The surface this binder covers is a sheet edge of mixed character: greasy side chains lie in the middle, with acidic and basic ones close around them, and neighbouring loops add a few more contacts. A good partner has to fill the greasy part and answer the charges without putting either kind of side chain in the wrong place.

The target is an anti-proliferative protein domain-containing protein from Caenorhabditis, and the chain shown may be one domain of it. The binder is a nanobody. Every structure here is modelled, and every change in binding is a computer's estimate from the predicted interface, not a laboratory measurement.

Target sequence: MFLEVQETVRFLASFMYGRIPRSRVKAFCAHLSSLLSEAIDEKQTVERFDLIVFADGKSDEAIVQAARRAYVHLTELQECMNNGLIMEITDGRVRALTPFSAQIVFPKTANPMEFEKLRIH

Starting binder sequence: QVQLVESGGGLVQAGGSLRLSCAASGYTSGIQSMGWFRQAPGKEREGVAAMYFRVNVALYADSVKGRFTISRDKGKNTVYLQMDSLKPEDTATYYCAAEYINEDGEEPRQWGQGTQVTVSS

In silico complex, binder last:
Amino acid sequence: MFLEVQETVRFLASFMYGRIPRSRVKAFCAHLSSLLSEAIDEKQTVERFDLIVFADGKSDEAIVQAARRAYVHLTELQECMNNGLIMEITDGRVRALTPFSAQIVFPKTANPMEFEKLRIH
Amino acid sequence: QVQLVESGGGLVQAGGSLRLSCAASGYTSGIQSMGWFRQAPGKEREGVAAMYFRVNVALYADSVKGRFTISRDKGKNTVYLQMDSLKPEDTATYYCAAEYINEDGEEPRQWGQGTQVTVSS
Repeated sequence: MFLEVQETVRFLASFMYGRIPRSRVKAFCAHLSSLLSEAIDEKQTVERFDLIVFADGKSDEAIVQAARRAYVHLTELQECMNNGLIMEITDGRVRALTPFSAQIVFPKTANPMEFEKLRIH
Repeated sequence: QVQLVESGGGLVQAGGSLRLSCAASGYTSGIQSMGWFRQAPGKEREGVAAMYFRVNVALYADSVKGRFTISRDKGKNTVYLQMDSLKPEDTATYYCAAEYINEDGEEPRQWGQGTQVTVSS
């Protein structure tokens, strides 16, 4: 699940640019990639990994530790993520889950307009 | 196939409370999430709240956060929406929704029939 982890991290970072200094965003991404890879490897038989990102008063430890190691304040990170989300990471697919939609993050579409259609319905 | 039955709607004064319920039957083993959307006349249907079963995490729309609570009966495919501090703006038809994985591996969304909630000033 190497590509799936990278695309998950890239997607989350997209909320951080413009609000958190670029060097800290890059450090956050590096730490989160490592922490997610370790967590997924430890579960060996997992076909699906759910990553909780500031949802229902909860965040996965990987998010919290990546922020701390990158010197990103948790409150600032939470503000970037607004309503929170759950990242669903499976072999060959990454989705971002909200109460309103499931957005396919990976594989990427060839057409951004088609990406919007998949996200809404 | 999943069938959804809502109940608990009605007429209530502003500041009051209602509790909606939604029971799922049929092919319930594939259900990944359950929650509510609402639609007022002349407006688009909007997401209100959802419970994600794999992680037991709730997500809420900003407009209802702190006033509405979604919960699930342990071991049952029934979710509840407790609606407190109701406002006239909450007046809408409320639809239960479930996302599930079908026999073909597709992930459709099933809708209930809708229940009317009317909040008078």

Numbers run sequentially along each chain, so they don't follow an antibody numbering scheme.

In the starting model, the binder's CDR2 does most of the covering. Its Tyr52 lies against target Ile86 and Leu97, Val55 against Asp50 and Ile52, Val57 against Ile52, Ala55 and Ile86, and Leu59 against Ala55, Thr98 and Pro99. Binder Arg54 forms a salt bridge with target Asp50. From CDR1, Gln32 hydrogen-bonds to target Arg48. From CDR3, Glu107 faces three target arginines, Arg48, Arg93 and Arg95, though target Glu88 is also near. This design is the first incumbent.

## Trial 1: Ala58Gly with Arg109Ile

Describe the binding consequence of the Ala58Gly, Arg109Ile variant.

Improvement, by the model's prediction. The gain is plain, and the pair becomes the new incumbent. Residue 58 is in CDR2, and its backbone hydrogen bond to target Asp56 is the same with glycine as with alanine. Residue 109 is in CDR3, where arginine only grazes target Phe100 and Ser101 and isoleucine only grazes Leu118. Elsewhere, binder Glu99 gains a salt bridge with target Arg95. That new pairing of opposite charges may contribute, but the trial can't say which substitution deserves the credit.

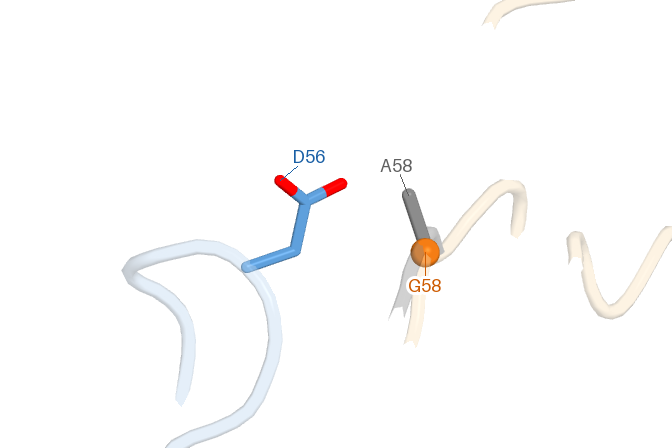
Ala58Gly beside target Asp56, with the old side chain in gray, the new one in orange and the target residue in blue. Here and below, any dashes link polar atoms that lie close in one sampled model; a bond that most other predictions lack is treated as absent in the text.

## Trial 2: Tyr52Lys with Gly58Gln

Should Tyr52Lys with Gly58Gln be considered a gain-of-binding variant?

No, it is predicted to lose binding, and by a large margin, so the incumbent stays. Tyr52 in CDR2 rests on target Ile86 and Leu97; Lys52 keeps only Ile86. Gln58 retains the backbone hydrogen bond to target Asp56. The whole binder also settles differently: Leu59 gives up target Ile86 and Thr98, and Ala61 gives up Phe100, while Ala50 picks up Phe100. A likely reason is that a charged lysine suits greasy Ile86 and Leu97 less well than an aromatic ring, though the glutamine arrives with it and may share the blame.

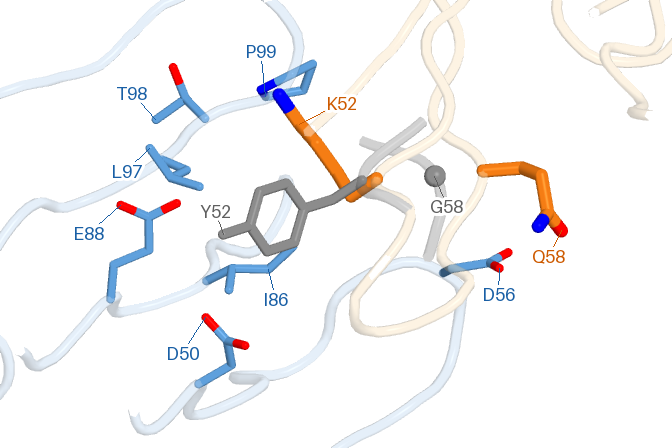
Tyr52Lys and Gly58Gln, with target Asp50, Asp56, Ile86, Glu88, Leu97, Thr98 and Pro99.

## Trial 3: Glu107Asp

Would Glu107Asp strengthen how the binder grips the target?

No, the predicted grip is much weaker, and the incumbent is kept. Glu107, in CDR3, forms salt bridges with target Arg48 and Arg93. Asp107 bridges Arg93 and Arg95 instead, and both versions lie near target Glu88, which repels them. The count of charge pairs therefore doesn't explain so large a loss. Aspartate has the same charge on a shorter side chain, so reach may be what matters, but that is an inference.

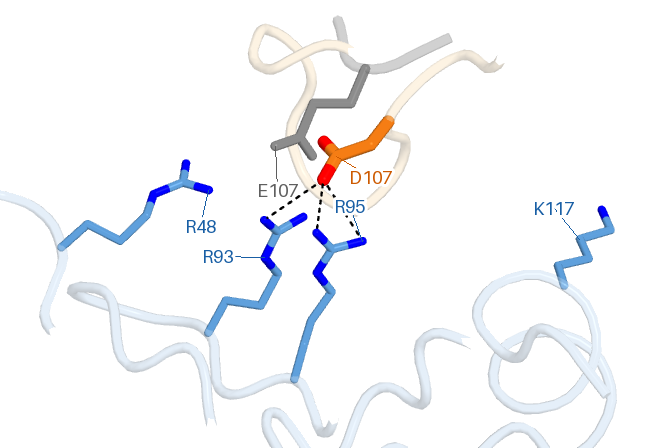
Glu107Asp, with target Arg48, Arg93, Arg95 and Lys117.

## Trial 4: Ser33Phe with Glu99Asp

If you have time, could you check whether Ser33Phe with Glu99Asp gives the target a stronger partner than the incumbent?

It gives a weaker one, by a wide predicted margin, and the incumbent is unchanged. Ser33, in CDR1, has no lasting contact with the target, while Glu99, in CDR3, holds a salt bridge with target Arg95. The model can't place either new side chain reliably, so there are no new contacts to read. Phenylalanine is far bulkier than serine and aspartate is shorter than glutamate; either change could be responsible, and the trial doesn't separate them.

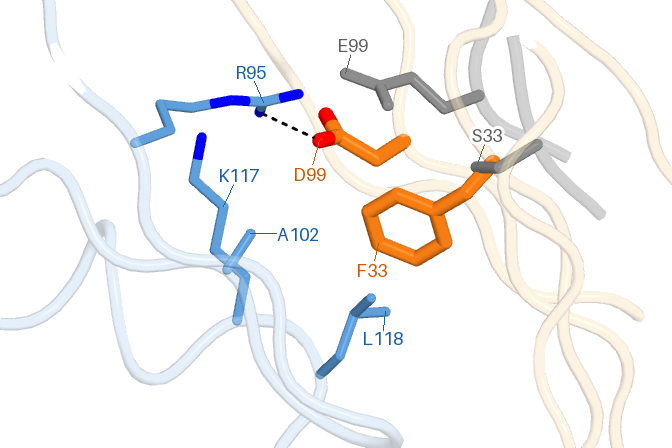
Ser33Phe and Glu99Asp, with target Arg95, Ala102, Lys117 and Leu118.

## Trial 5: Tyr52His

If we make Tyr52His, do we lose affinity?

No, the predicted affinity is about the same, and the incumbent stays as it is. Tyr52 touches target Ile86 and Leu97. His52 keeps Ile86, lets go of Leu97 and gains a hydrogen bond to target Glu88. A fair inference is that the polar contact roughly pays for the lost greasy one, since histidine is both aromatic and polar.

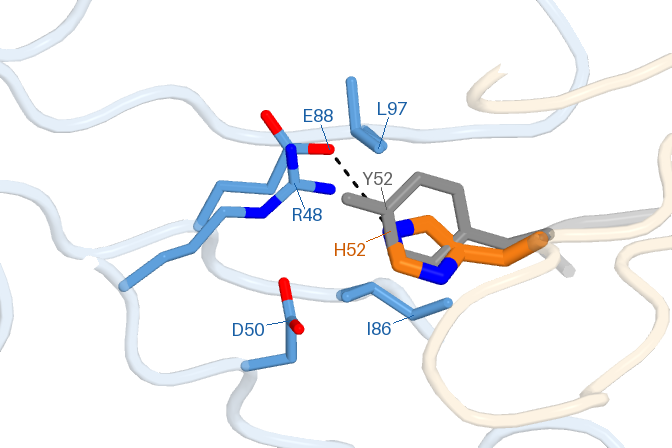
Tyr52His, with target Arg48, Asp50, Ile86, Glu88 and Leu97.

## Trial 6: Tyr52Asp

What is the binding outcome of Tyr52Asp?

A large predicted reduction, so Tyr52 remains in the incumbent. The aromatic ring that covered target Ile86 and Leu97 is gone, and the model finds no dependable position for Asp52. Aspartate is small and negatively charged, a poor match for two greasy residues, and target Glu88 close by would probably repel it.

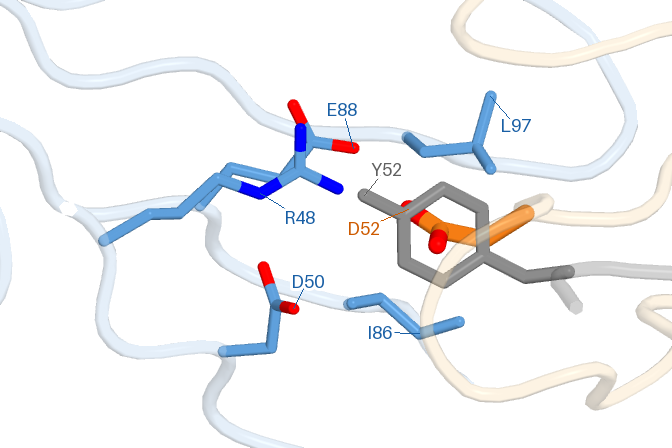
Tyr52Asp, with target Arg48, Asp50, Ile86, Glu88 and Leu97.

## Trial 7: Gln32Asn with Tyr52His

Describe the binding consequence of the Gln32Asn, Tyr52His variant.

Improvement, again as a prediction. It is a plain gain, and both substitutions are carried forward in the new incumbent. His52 now covers both target Ile86 and Leu97 and also hydrogen-bonds to Glu88. Gln32 had a hydrogen bond to target Arg48, whereas Asn32 only brushes Arg48 and Arg95. Because Tyr52His alone changed little, the comparison points to Asn32 as helpful alongside His52. Its own contacts are slight, so the benefit may come through the better-placed histidine.

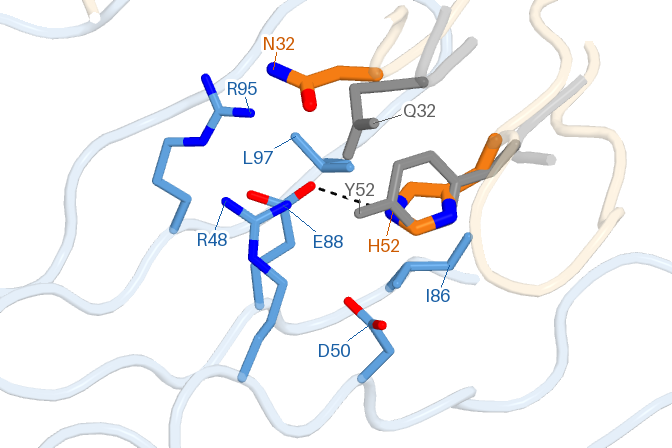
Gln32Asn and Tyr52His, with target Arg48, Asp50, Ile86, Glu88, Arg95 and Leu97.

## Trial 8: Gly58Tyr with Ile109Thr

Should Gly58Tyr with Ile109Thr be considered a gain-of-binding variant?

No, the model predicts a heavy loss of binding, and the incumbent holds. Tyr58 keeps the backbone hydrogen bond to target Asp56 and lays its side chain against the same residue. Thr109 rests on target Leu118, where Ile109 had no stable contact. Yet the binder shifts: His52 loses its hydrogen bond to target Glu88, and Leu59 loses Leu85 and Ile86. New contacts from Ala50, Asn56 and Val57 don't make up for this. The bulk of tyrosine in place of glycine may force the shift, although Ile109Thr can't be cleared.

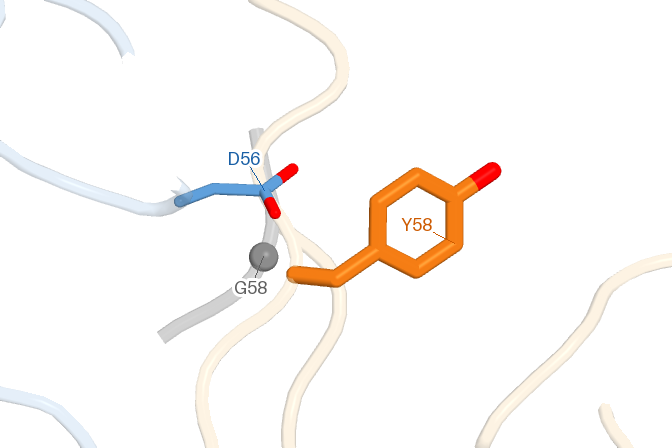
Gly58Tyr beside target Asp56.

## Trial 9: Gly58Arg

Would Gly58Arg strengthen how the binder grips the target?

No, the grip is predicted to weaken, plainly though not drastically, and Gly58 stays in the incumbent. Arg58 keeps the backbone hydrogen bond to target Asp56 and adds a salt bridge with it. Binder Asp62 and Lys65 also gain hydrogen bonds to target Asn83. In exchange, His52 loses target Glu88, and Leu59 loses Leu85 and Ile86. The attraction of opposite charges seems not to repay those losses, perhaps because a large side chain disturbs its neighbours here.

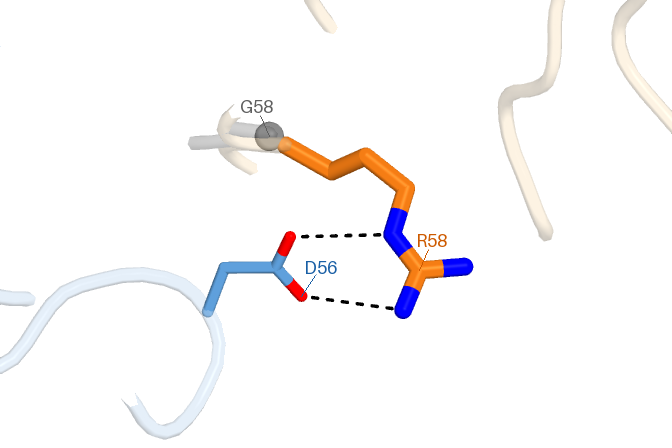
Gly58Arg beside target Asp56.

## Trial 10: Asn32Tyr with Ser33Val

If you have time, could you check whether Asn32Tyr with Ser33Val makes a stronger partner for the target than the incumbent?

No, it is predicted to be a far weaker one, and the incumbent is retained. Asn32 only brushes target Arg48 and Arg95, while Tyr32 makes a hydrogen bond to Arg95. Val33 lightly meets target Leu97, where Ser33 had nothing lasting. Binder Lys65 loses its contact with target Asn83. These changes don't account for so large a drop. Tyrosine's size may be a problem at position 32, but the valine came with it.

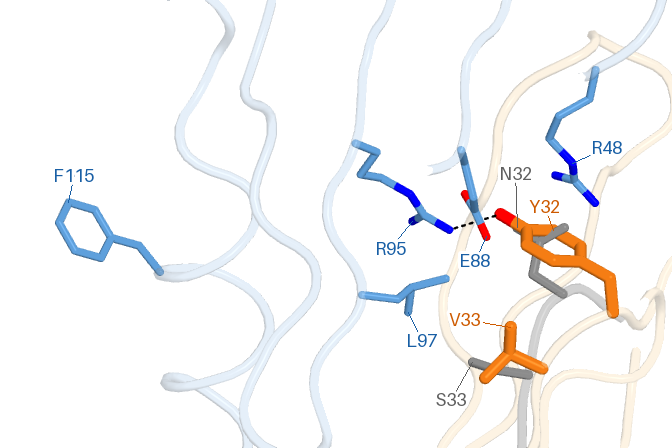
Asn32Tyr and Ser33Val, with target Arg48, Glu88, Arg95, Leu97 and Phe115.

## Trial 11: Asn56Asp with Leu59Ile

If we make Asn56Asp with Leu59Ile, do we lose affinity?

Yes, predicted affinity falls plainly, and neither substitution is kept. Residue 56 of the binder sits lightly near target Asp56 and Lys58 both before and after. Leu59 covers target Leu85, Ile86, Leu97, Thr98 and Pro99; Ile59 covers all of these except Leu85. Losing that greasy contact may cost binding, but the new negative charge near target Asp56 could also count.

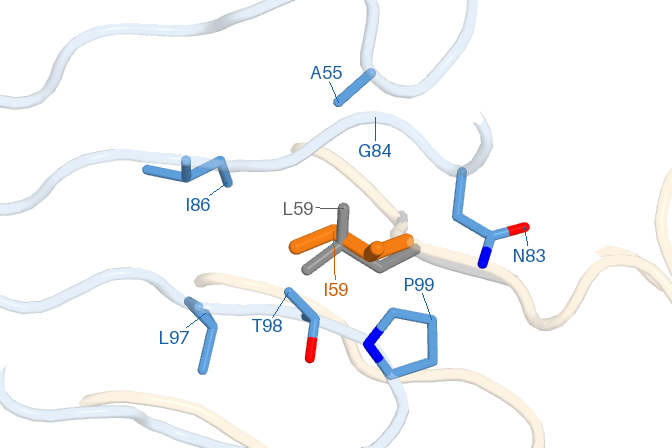
Leu59Ile, with target Ala55, Asn83, Gly84, Ile86, Leu97, Thr98 and Pro99.

## Trial 12: Val55Thr

What is the binding outcome of Val55Thr?

A plain predicted improvement, and Thr55 joins the new incumbent. In CDR2, residue 55 lies against target Asp50 and Ile52 with either side chain. Binder Asp62 gains a hydrogen bond to target Asn83. Threonine is close to valine in size but more polar, which may suit a spot shared by an acidic residue and a greasy one.

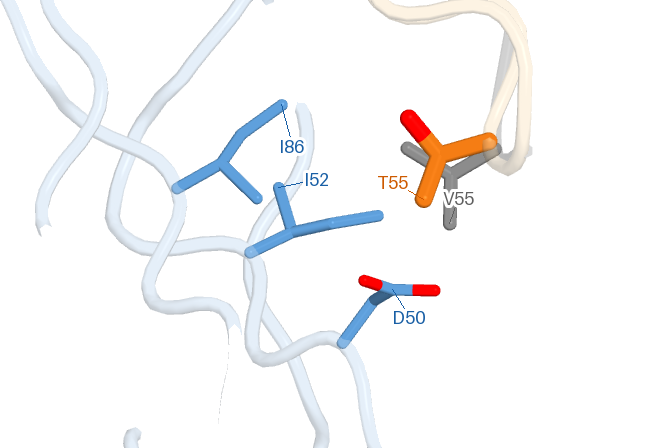
Val55Thr, with target Asp50, Ile52 and Ile86.

## Trial 13: Asn32Gln with Gly58Ala

Describe the binding consequence of the Asn32Gln, Gly58Ala variant.

Decline, according to the prediction. The loss is plain, so the incumbent stands. Both positions return to their starting residues. Gln32 regains a hydrogen bond to target Arg48, Ala58 keeps the backbone hydrogen bond to target Asp56 and touches that residue too, and Glu107 gains a salt bridge with target Arg95. On paper the contacts look richer, so they don't explain the result, and the two substitutions can't be told apart.

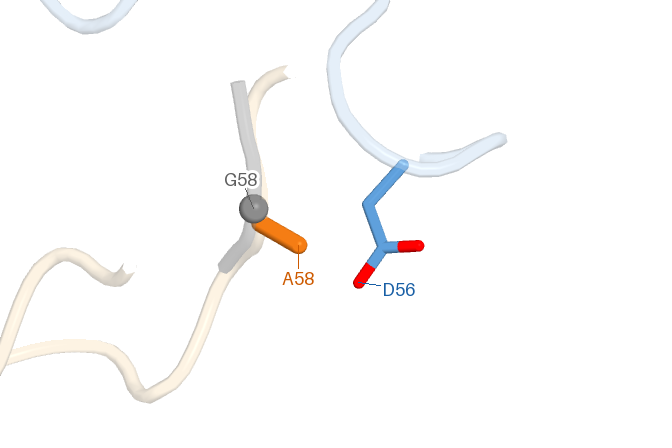
Gly58Ala beside target Asp56.

## Trial 14: Val57Phe with Glu107Asp

Should Val57Phe with Glu107Asp be considered a gain-of-binding variant?

No, it is predicted to lose a great deal of binding, and the incumbent remains. Val57 nestles against target Ile52, Ala55 and Ile86. Phe57 keeps the first two but trades Ile86 for Asp56 and Lys58, a less natural setting for a greasy ring. Asp107 pairs with target Arg95 where Glu107 paired with Arg93. Asp62 loses its hydrogen bond to target Asn83, despite new contacts from Asn32, Phe37 and Leu59. Glu107Asp alone was very costly in an earlier incumbent, so it may explain much of this loss; the share due to Phe57 is unknown.

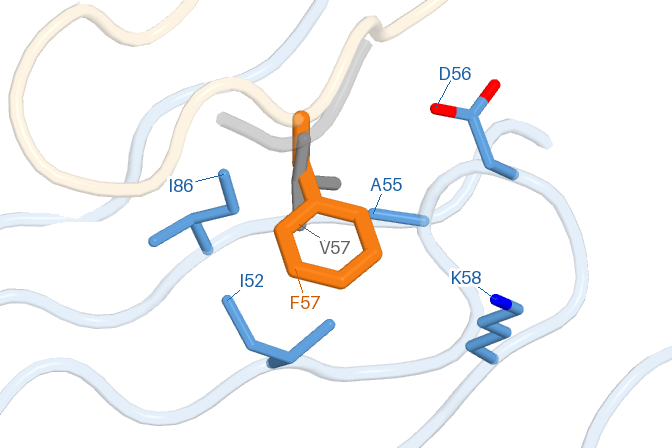
Val57Phe, with target Ile52, Ala55, Asp56, Lys58 and Ile86.

## Trial 15: Asn32Trp

Would Asn32Trp strengthen how the binder grips the target?

No, the model expects a much weaker grip, and Asn32 is kept. Asn32 only brushes target Arg48 and Arg95, while Trp32 lies firmly against Arg48. The added contact doesn't help, and the likeliest inference is that so large a side chain fits poorly here.

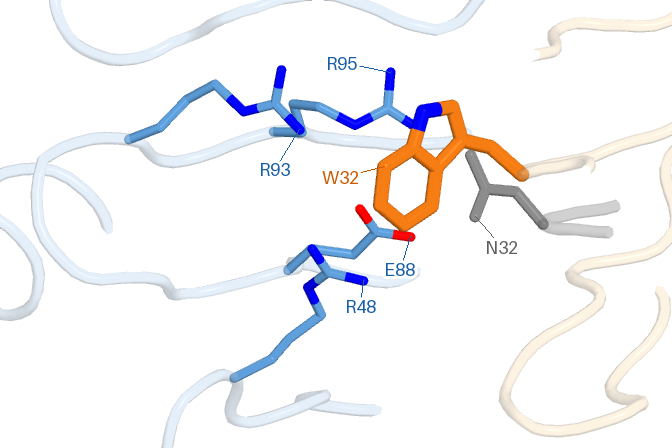
Asn32Trp, with target Arg48, Glu88, Arg93 and Arg95.

## What this target wants from a binder

The overall best is the incumbent set by Val55Thr. It carries Asn32, His52, Thr55, Gly58 and Ile109, and is predicted to bind far better than the starting design.

Final binder sequence: QVQLVESGGGLVQAGGSLRLSCAASGYTSGINSMGWFRQAPGKEREGVAAMHFRTNVGLYADSVKGRFTISRDKGKNTVYLQMDSLKPEDTATYYCAAEYINEDGEEPIQWGQGTQVTVSS

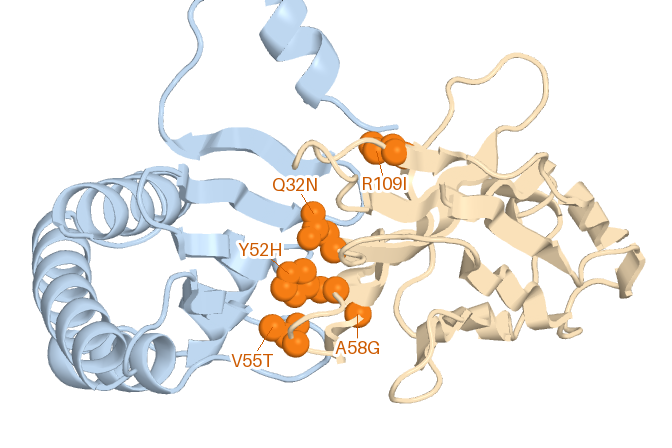
The whole final complex, with the target in pale blue, the binder in pale orange and the side chains that differ from the start as orange spheres.

The predictions favor a CDR2 that fills the greasy centre of the site. Position 52 wants an aromatic side chain over target Ile86 and Leu97. Tyrosine and histidine are about equal alone, histidine can also reach Glu88, and charged aspartate or lysine is best avoided, though lysine was tried only in a pair. Position 55 wants something small and branched, with threonine ahead of valine. Leucine at 59 and valine at 57 look worth keeping, but their replacements were tested only in pairs.

Position 58 favors glycine. Its backbone hydrogen bond to target Asp56 survives every substitution, so bigger side chains add little there; arginine is worse by itself, and the other replacements did badly in company. Position 32 seems to want modest, polar asparagine. Tryptophan is clearly disfavored, and tyrosine and glutamine fared poorly in pairs.

Toward the target's arginines, glutamate at 107 is strongly preferred over aspartate, even though the charge is the same. Glutamate at 99, which pairs with Arg95, and serine at 33 are sensible to leave alone, with less certainty. The broader lesson is that an extra contact is no guarantee: several variants gained a hydrogen bond or salt bridge and were still predicted to bind worse.